Designing a minibinder against a Hymenobacter nuclear transport factor 2 family protein

The target is a nuclear transport factor 2 family protein from Hymenobacter, possibly one domain of it: MEKEVVAVRDLIVQQAKHFLTEAGAFYPFGALLKTDGSLALIGIEDAEDVEPAKMVERLERQVWEQLAGGEALVGGIGVDLILRFSAETAPTDAVHIRLLAHYGYAIDYFITYRLAEDRLICDPLFDNEGTLTLE

The starting design is a 92-residue minibinder: NDEPREHEGVSIRMNDDGDLVVTIRNRDDEETTRTYSPSDRKSVVNDFLLLNEIGIEFTFFDEDGSLTLSITPDGNLRIIARDDDDVFEAIV

Predicted complex (target, then binder):
């Protein structure tokens, strides 16, 4: 399952980086590793009129339906976050990736990022316990 | 202390003329729209979607239907749009 989880995580990261580079932000979206070994991305069509929490809810439901239906092995959801560490510091941007699998598996990863002019600068990916993932 | 970014992002839809319409809402609450005519629709992939490199589908759905974009083995854009009982398919 580790290889499958990493594949979905990396797809979400790559697509999120593309949106950030081209548009500076992204609405929540998801990804699936299907049982035939193929990868797919999913999103919300009329996202501008939907609250982000509702988008995440709809995406999670779609992921769970695909897992429960035996059509997917792993799913995930990417979210553009605003992190605030204190009132004295500027907020920090991050990508949140939640990975979901059978039997209630859930793993969270984060990437803090900065947009400078027309450049995206990402820090190393870390998990919910703060452990860095180096490649 | 974290919160999802609200109202900023990229959305993609297809209009009645078959154009792909990309709406971008930036961090200053400004909205811009790019329209990709039928002869130019593949450019949406190059600009916003990571489809060319790994041969995957991107499906955008709502309550009534969906829009699926993918790249064929020959490098063409496949579009499948569903709206209730109507299905539109094109390869560009």
């Amino acid at each position: 399952m580790e290889k499958e989880v990493v594949a979905v995580r990396d797809l979400i990261v790559q697509q999120a980086k593309h949106f950030l580079t081209e548009a500076g932000a992204f609405y929540p979206f998801g990804a699936l590793l299907k049982t035939d070994g193929s990868l797919a991305l999913i999103g919300i069509e009329d996202a501008e009129d939907v609250e982000p929490a509702k988008m995440v809810e709809r995406l999670e439901r779609q992921v769970w339906e695909q897992l429960a239906g035996g059509e997917a092995l792993v799913g995930g959801i990417g979210v553009d976050l605003i992190l605030r560490f204190s009132a004295e510091t500027a907020p920090t941007d991050a990508v949140h990736i939640r990975l979901l699998a059978h039997y209630g598996y859930a793993i969270d990863y984060f990437i803090t990022y900065r947009l400078a002019e027309d450049r995206l600068i990402c820090d190393p990916l870390f998990d919910n316990e703060g452990t860095l993932t180096l490649e | 202390n974290d919160e999802p970014r609200e109202h900023e992002g990229v959305s993609i839809r297809m209009n009645d003329d078959g154009d792909l319409v990309v709406t971008i809402r930036n961090r200053d609450d400004e909205e811009t729209t790019r329209t990709y005519s039928p002869s130019d629709r593949k450019s949406v992939v190059n600009d916003f979607l990571l489809l060319n490199e790994i041969g995957i589908e991107f499906t955008f759905f709502d309550e009534d239907g969906s829009l699926t974009l993918s790249i064929t083995p020959d490098g063409n854009l496949r579009i499948i749009a569903r709206d209730d009982d109507d299905v539109f398919e094109a390869i560009v």

All structures and binding outcomes here are computed predictions, with no experimental measurements behind them.

The first design changes the binder's Arg5 to His, Ile12 to Arg, Leu49 to Met and Ile54 to Val. Arg5, in a loop, forms salt bridges with target Asp80 and Asp93 and hydrogen bonds to target Tyr113. Leu49 rests on target Phe19, while the isoleucines contribute little contact. For this variant, predicted affinity falls sharply relative to the running best, here the starting design. No reliable pose emerges. Histidine is shorter than arginine and mostly neutral, so lost charge pairing is one possible cause.

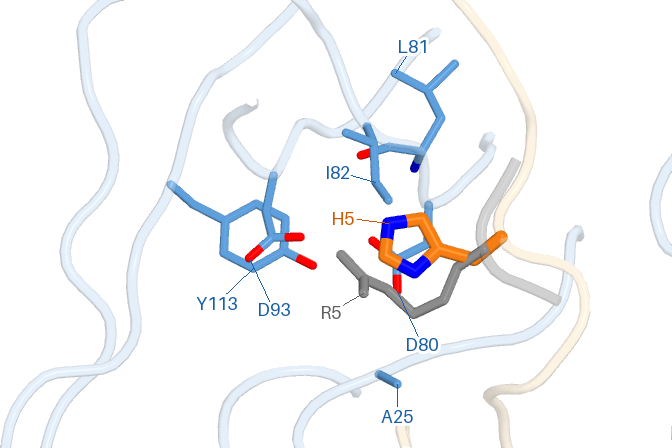
Arg5 to His near target Asp80, Asp93 and Tyr113, with the old side chain gray, the new one orange and target residues blue. Dashes in these pictures mark polar contacts in a single prediction; some don't hold up in repeat predictions, and the text doesn't count them.

The next design makes Pro4 to Val, Arg27 to Phe and Asp62 to Gly. Pro4 lies against target Pro52 and Leu81, Arg27 bonds with target Gly24, Asp93 and Tyr113, and Asp62 sits near the like charges of target Glu45 and Asp46. The predicted binding affinity declines steeply, and the binder's placement is uncertain. Phenylalanine cannot reproduce arginine's polar bonds, which may outweigh any relief of repulsion at position 62.

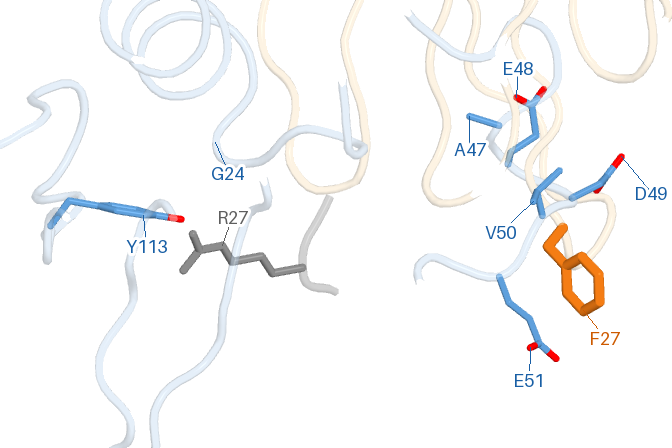
Arg27 to Phe, overlaid on the earlier pose, with target Gly24, Glu48 and Tyr113.

Now take Pro4 to Leu, Arg5 to Gln, Asp47 to Glu and Phe61 to Leu. Pro4 and Arg5 hold the contacts already described, and Asp47 grazes target His18 and Glu22. Phe61, on a strand paired with the target, covers target Ile42, Leu59 and Gln62. These edits are predicted to weaken binding greatly, leaving no dependable pose. Arg5's charge is gone again, but the blame cannot be divided.

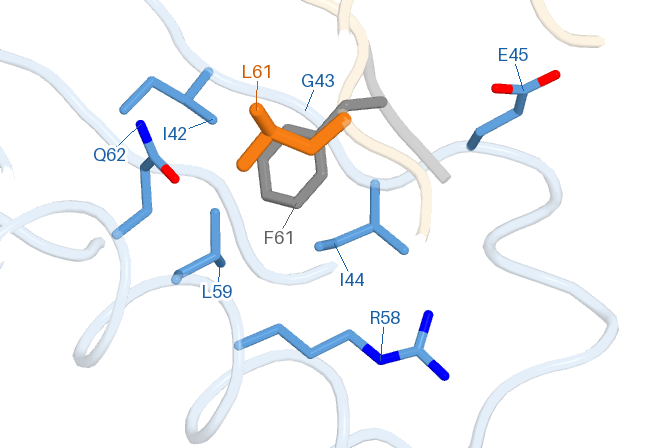
Phe61 to Leu with target Ile42, Leu59 and Gln62.

Another design combines Asp2 to Ile, Pro4 to Arg, Arg5 to Ile and Phe58 to Trp. Asp2 touches target Leu83, beside the Pro4 and Arg5 contacts, and Phe58 nestles among target Gln15, Phe19, Phe29, Leu41 and Ile42. Computed affinity falls far below the running best. The complex is not confidently placed. An arginine at position 4 apparently does not rescue this combination, and tryptophan may crowd the site at 58.

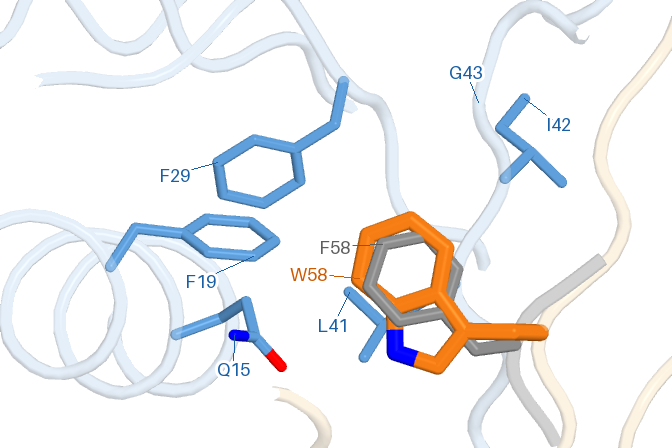
Phe58 to Trp with target Phe19, Phe29, Leu41 and Ile42.

Consider Arg5 to Ala, Arg34 to Tyr, Asp47 to Asn and Ile54 to Val. Of the old residues, only Arg5, with its salt bridges, engages the target substantially. The modelled binding affinity declines greatly, without a trustworthy pose. Because the other positions make so little contact, this points more directly to Arg5, though effects on the binder's fold remain possible.

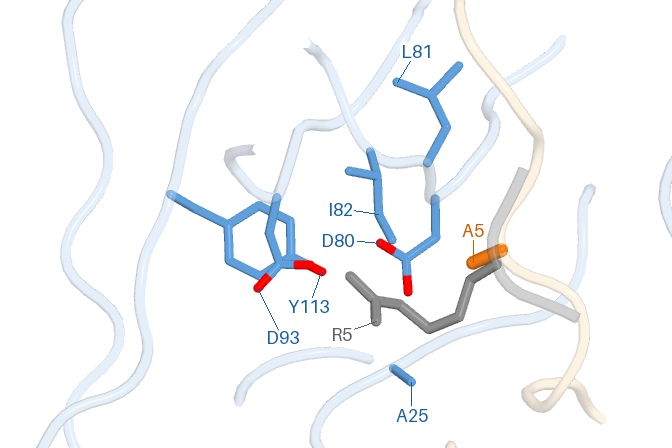
Arg5 to Ala with target Asp80, Asp93 and Tyr113.

Next come Ile12 to Glu, Glu57 to Arg and Phe61 to Asp. Ile12 brushes target Glu45, while Glu57 and Phe61 make backbone hydrogen bonds to the target's Leu41 to Glu45 stretch. Together they weaken predicted binding severely, and no pose is convincing. New acids near target Glu45 may be repelled, and aspartate is a poor cover for target Ile42.

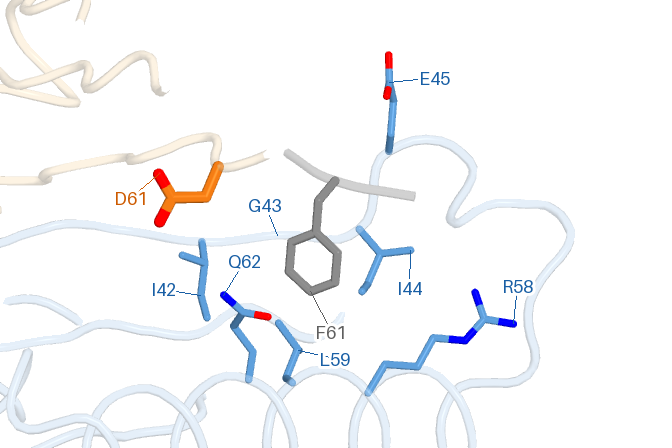
Phe61 to Asp, overlaid on the earlier pose, with target Ile42, Glu45 and Gln62.

The following design has Asn1 to Trp, Arg5 to Tyr and Ile24 to Asp. Asn1 makes a backbone hydrogen bond with target Arg84, Arg5 pairs with the target's aspartates, and Ile24 rests on target Ala23. Expected affinity falls a long way relative to the running best. The pose is unresolved. Tyrosine offers no positive charge, and aspartate at 24 puts a charge where a hydrophobic contact was.

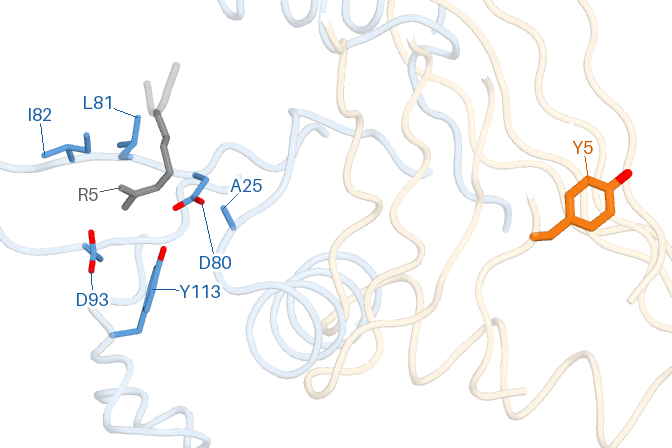
Arg5 to Tyr, overlaid on the earlier pose, with target Asp80, Asp93 and Tyr113.

Now consider Glu3 to Arg, Glu8 to Ala and Leu50 to Pro. Glu3 has a salt bridge to target Arg84 and a backbone bond to target Ile82. Glu8 skims target Ala25 to Tyr27, and Leu50 contacts target Gln14 and Gln15. The predicted binding affinity improves, and this design becomes the running best with all three edits. Arg3 keeps the backbone bond but loses the salt bridge, Ala8 remains peripheral, and Pro50 lies against target His18. Binder Asp2 gains a hydrogen bond to target Arg84's backbone. Shedding negative charge may suit this acidic target, and proline may stiffen its loop, but no edit is isolated.

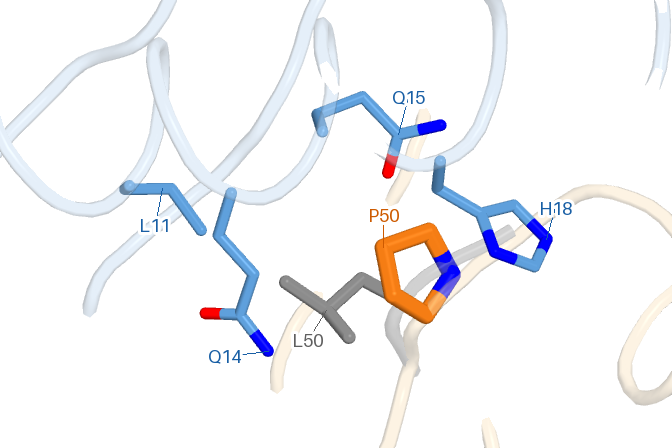
Leu50 to Pro with target Gln14, Gln15 and His18.

On this background come Arg3 to Tyr, Arg5 to Asn and Arg13 to Ala. Arg3 bonds to target Ile82 through its backbone, Arg5 retains its salt bridges, and Arg13 lies at the fringe of target Glu45 and Asp46. The edits are predicted to weaken binding greatly. Tyr3 adds packing on target Ile82, and Asn5 hydrogen bonds to target Asp80, but the salt bridges at position 5 and its bond to target Tyr113 vanish. Binder Arg27 picks up target Asp80, which apparently cannot compensate for removing three arginines.

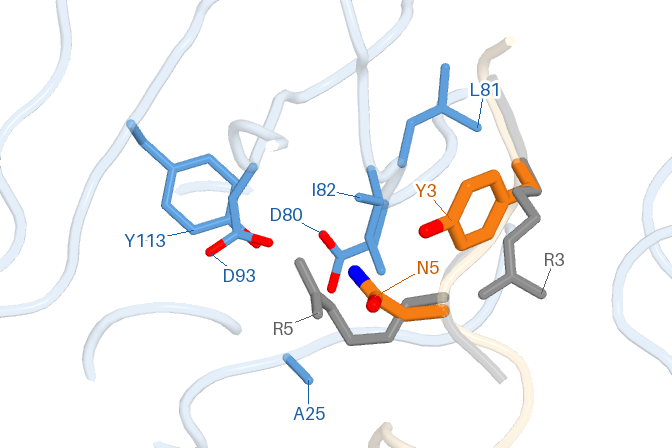
Arg5 to Asn and Arg3 to Tyr with target Asp80, Ile82, Asp93 and Tyr113.

Another design makes Arg3 to Glu, Arg5 to Phe and Ser11 to Thr. The arginines sit as before, and Ser11 touches target Tyr27 and hydrogen bonds to target Glu48. For this variant, predicted affinity falls far below the running best, with no credible pose. Glu3 was tolerated in the starting design, so the uncharged ring at position 5 is a likelier culprit.

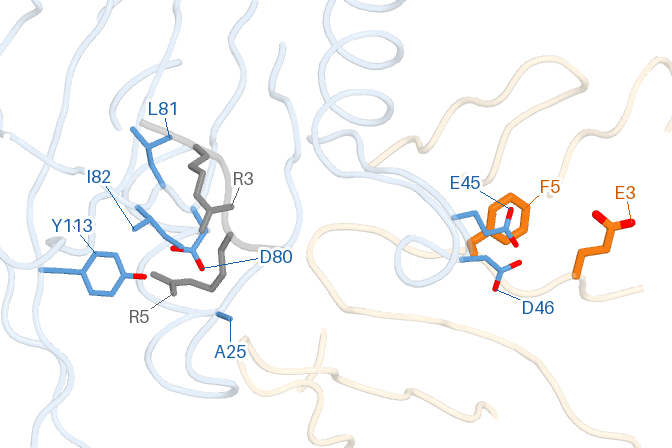
Arg5 to Phe and Arg3 to Glu, overlaid on the earlier pose, with target Asp80, Ile82 and Tyr113.

Take Phe61 to Val, Glu63 to His and Gly65 to His. Phe61 packs against target Ile42 and Gln62, while Glu63 and Gly65 only graze target Arg58 and Glu45, respectively. The computed binding affinity holds about steady, and the edits are not kept. Val61 preserves the backbone bonds but loses the packing, His63 stays marginal, and His65 hydrogen bonds to target Glu45. Gain and loss may cancel, or the ring at 61 may simply be dispensable.

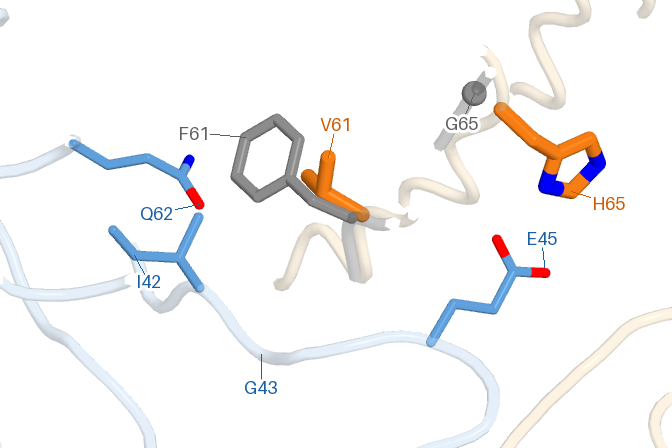
Phe61 to Val and Gly65 to His with target Ile42, Glu45 and Gln62.

Next are Val10 to Ile, Asp47 to Leu, Thr59 to Val and Phe61 to Leu. Val10 touches target Phe19, Asp47's backbone bonds to target His18, and Thr59 and Phe61 pair with the target's strand. These edits improve predicted binding, and all four enter the running best. Ile10 now reaches target Ala23 too, Leu47 and Val59 keep their backbone bonds, and Leu61 retains the packing on target Ile42 and Gln62. Binder Ile12 gains a backbone bond with target Asp46. Fuller hydrophobic packing and one less acid may help. Leu61 also appeared in the third design, so that loss probably came from its companion edits.

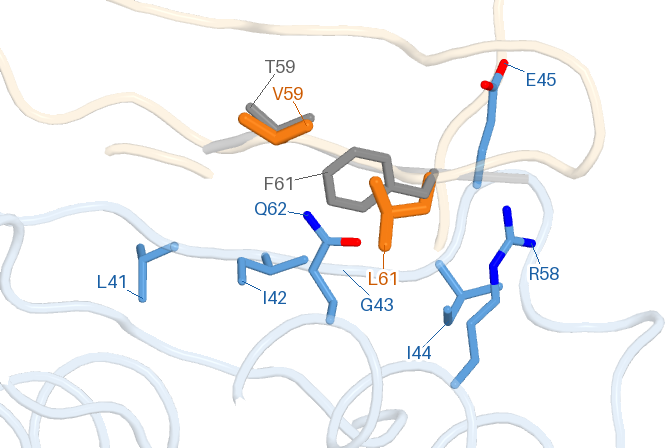
Phe61 to Leu and Thr59 to Val with target Leu41, Ile42, Gly43 and Gln62.

The next design carries Ala8 to Leu, Glu53 to Asp and Phe60 to Trp. Ala8 brushes target Ala25, Glu53 has no lasting contact, and Phe60 lies over target Gly43, Ile44 and Glu45. Modelled affinity falls relative to the running best. Leu8 gains packing on target Ala25 and Asp53 stays clear, but Trp60 loses target Ile44. The larger ring may fit this surface less well.

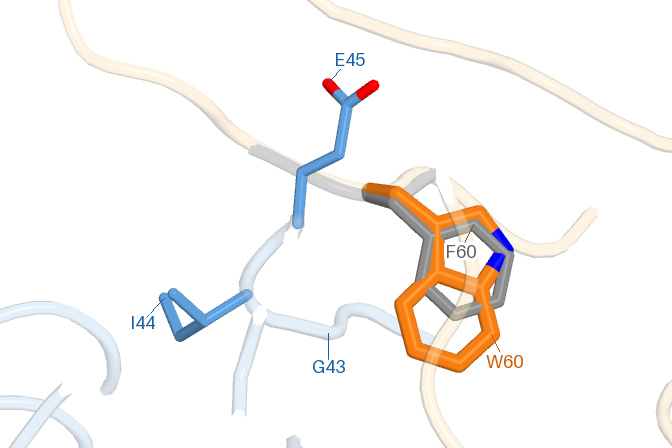
Phe60 to Trp with target Gly43, Ile44 and Glu45.

Now take Asn1 to Leu, Gly9 to Met, Arg13 to Asn and Glu63 to Gln. Asn1 rests on target Arg84 and Arg13 on target Glu45 and Asp46, while Gly9 and Glu63 make only glancing contact. The predicted binding affinity declines sharply. Leu1 adds target Ser86, Met9 reaches target Tyr27 and Glu48, and Asn13 hydrogen bonds to target Asp46. However, binder Ser11 loses target Tyr27, and binder Met14 loses its bond to target Glu45. Methionine may displace this strand, and a positive charge beside the target's acids is gone.

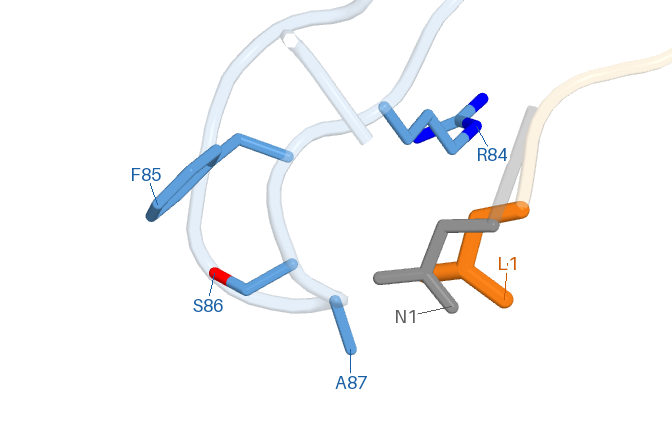
Asn1 to Leu with target Arg84, Phe85 and Ser86.

Another design combines Arg5 to His, Ile10 to Gly, Arg27 to His and Ile56 to Asn. Both arginines pair with target Asp93, Ile10 covers target Phe19 and Ala23, and Ile56 touches target Leu39. The edits greatly weaken predicted binding. His5 hydrogen bonds to target Asp93 and His27 to target Asp80, but neither forms a salt bridge. Gly10 and Asn56 give up their packing. Losing both charge pairing and hydrophobic contact probably explains the drop.

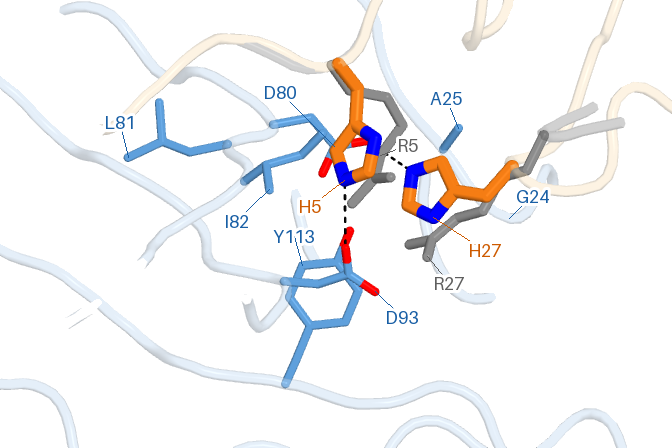
Arg5 to His and Arg27 to His with target Asp80, Asp93 and Tyr113.

Consider Arg5 to Val, Gly9 to Leu, Phe58 to Glu and Leu61 to Gln. Arg5 holds the target's aspartates, Gly9 lies near target Tyr27, and Phe58 and Leu61 both pack against target Ile42. Expected affinity falls far below the running best, and the pose is unreliable. Besides losing Arg5, this design puts a charge into the hydrophobic site around target Phe19, which is probably costly.

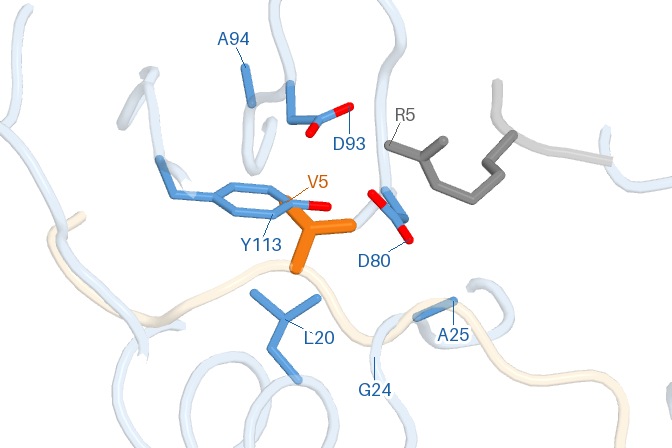
Arg5 to Val, overlaid on the earlier pose, with target Asp80, Asp93 and Tyr113.

The next edits are Glu6 to Tyr, Thr23 to Ile and Val59 to Glu. Glu6 touches target Pro52, Thr23 touches target Glu48, and Val59 makes backbone bonds with target Leu41 and Gly43. The predicted binding affinity declines steeply, with no settled pose. The contacts do not explain this, though glutamate favors a strand less than threonine or valine and may disturb the pairing.

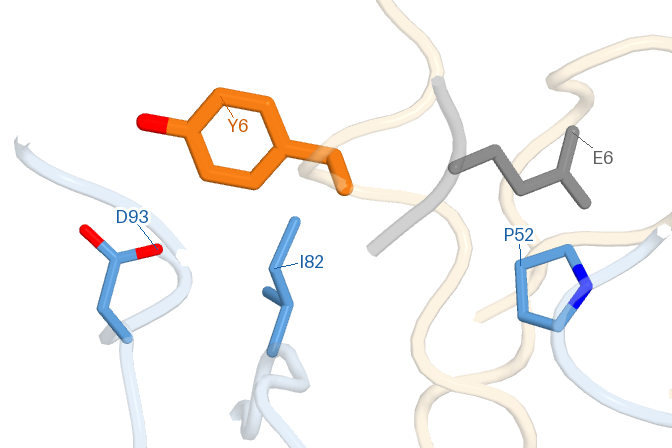
Glu6 to Tyr with target Pro52, Ile82 and Asp93.

The best design overall is the twelfth, which carries Glu3 to Arg, Glu8 to Ala, Val10 to Ile, Asp47 to Leu, Leu50 to Pro, Thr59 to Val and Phe61 to Leu. It has a confidently modelled interface and is predicted to bind far better than the start.

Its sequence is: NDRPREHAGISIRMNDDGDLVVTIRNRDDEETTRTYSPSDRKSVVNLFLPLNEIGIEFVFLDEDGSLTLSITPDGNLRIIARDDDDVFEAIV

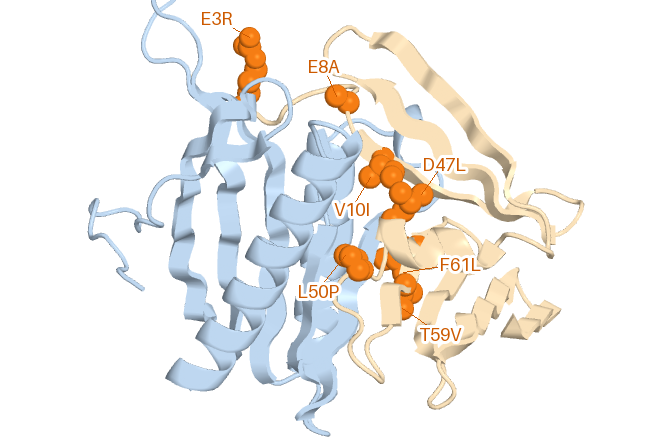
The final complex, with the target pale blue, the binder pale orange and side chains that differ from the start as orange spheres.

The predictions favor arginine at binder position 5, facing target Asp80, Asp93 and Tyr113, supported by Arg27. Every design replacing either fares far worse, although always alongside other edits. They also favor backbone pairing of binder positions 57 to 61 with target Leu41 to Glu45, with a branched residue such as valine at 59, phenylalanine at 60 and a hydrophobic residue at 61, where leucine suffices. Binder Ile10 and Phe58 supply hydrophobic cover for target Phe19, and Pro50 meets target His18.

Since edits always come in groups, the cautions are inferences. The predictions argue against neutral replacements for Arg5, Arg13 or Arg27, new acids along the paired strand, tryptophan at 58 or 60, and bulk at position 9. Added contacts at the edges do not appear to make up for lost charge pairing or disturbed strands.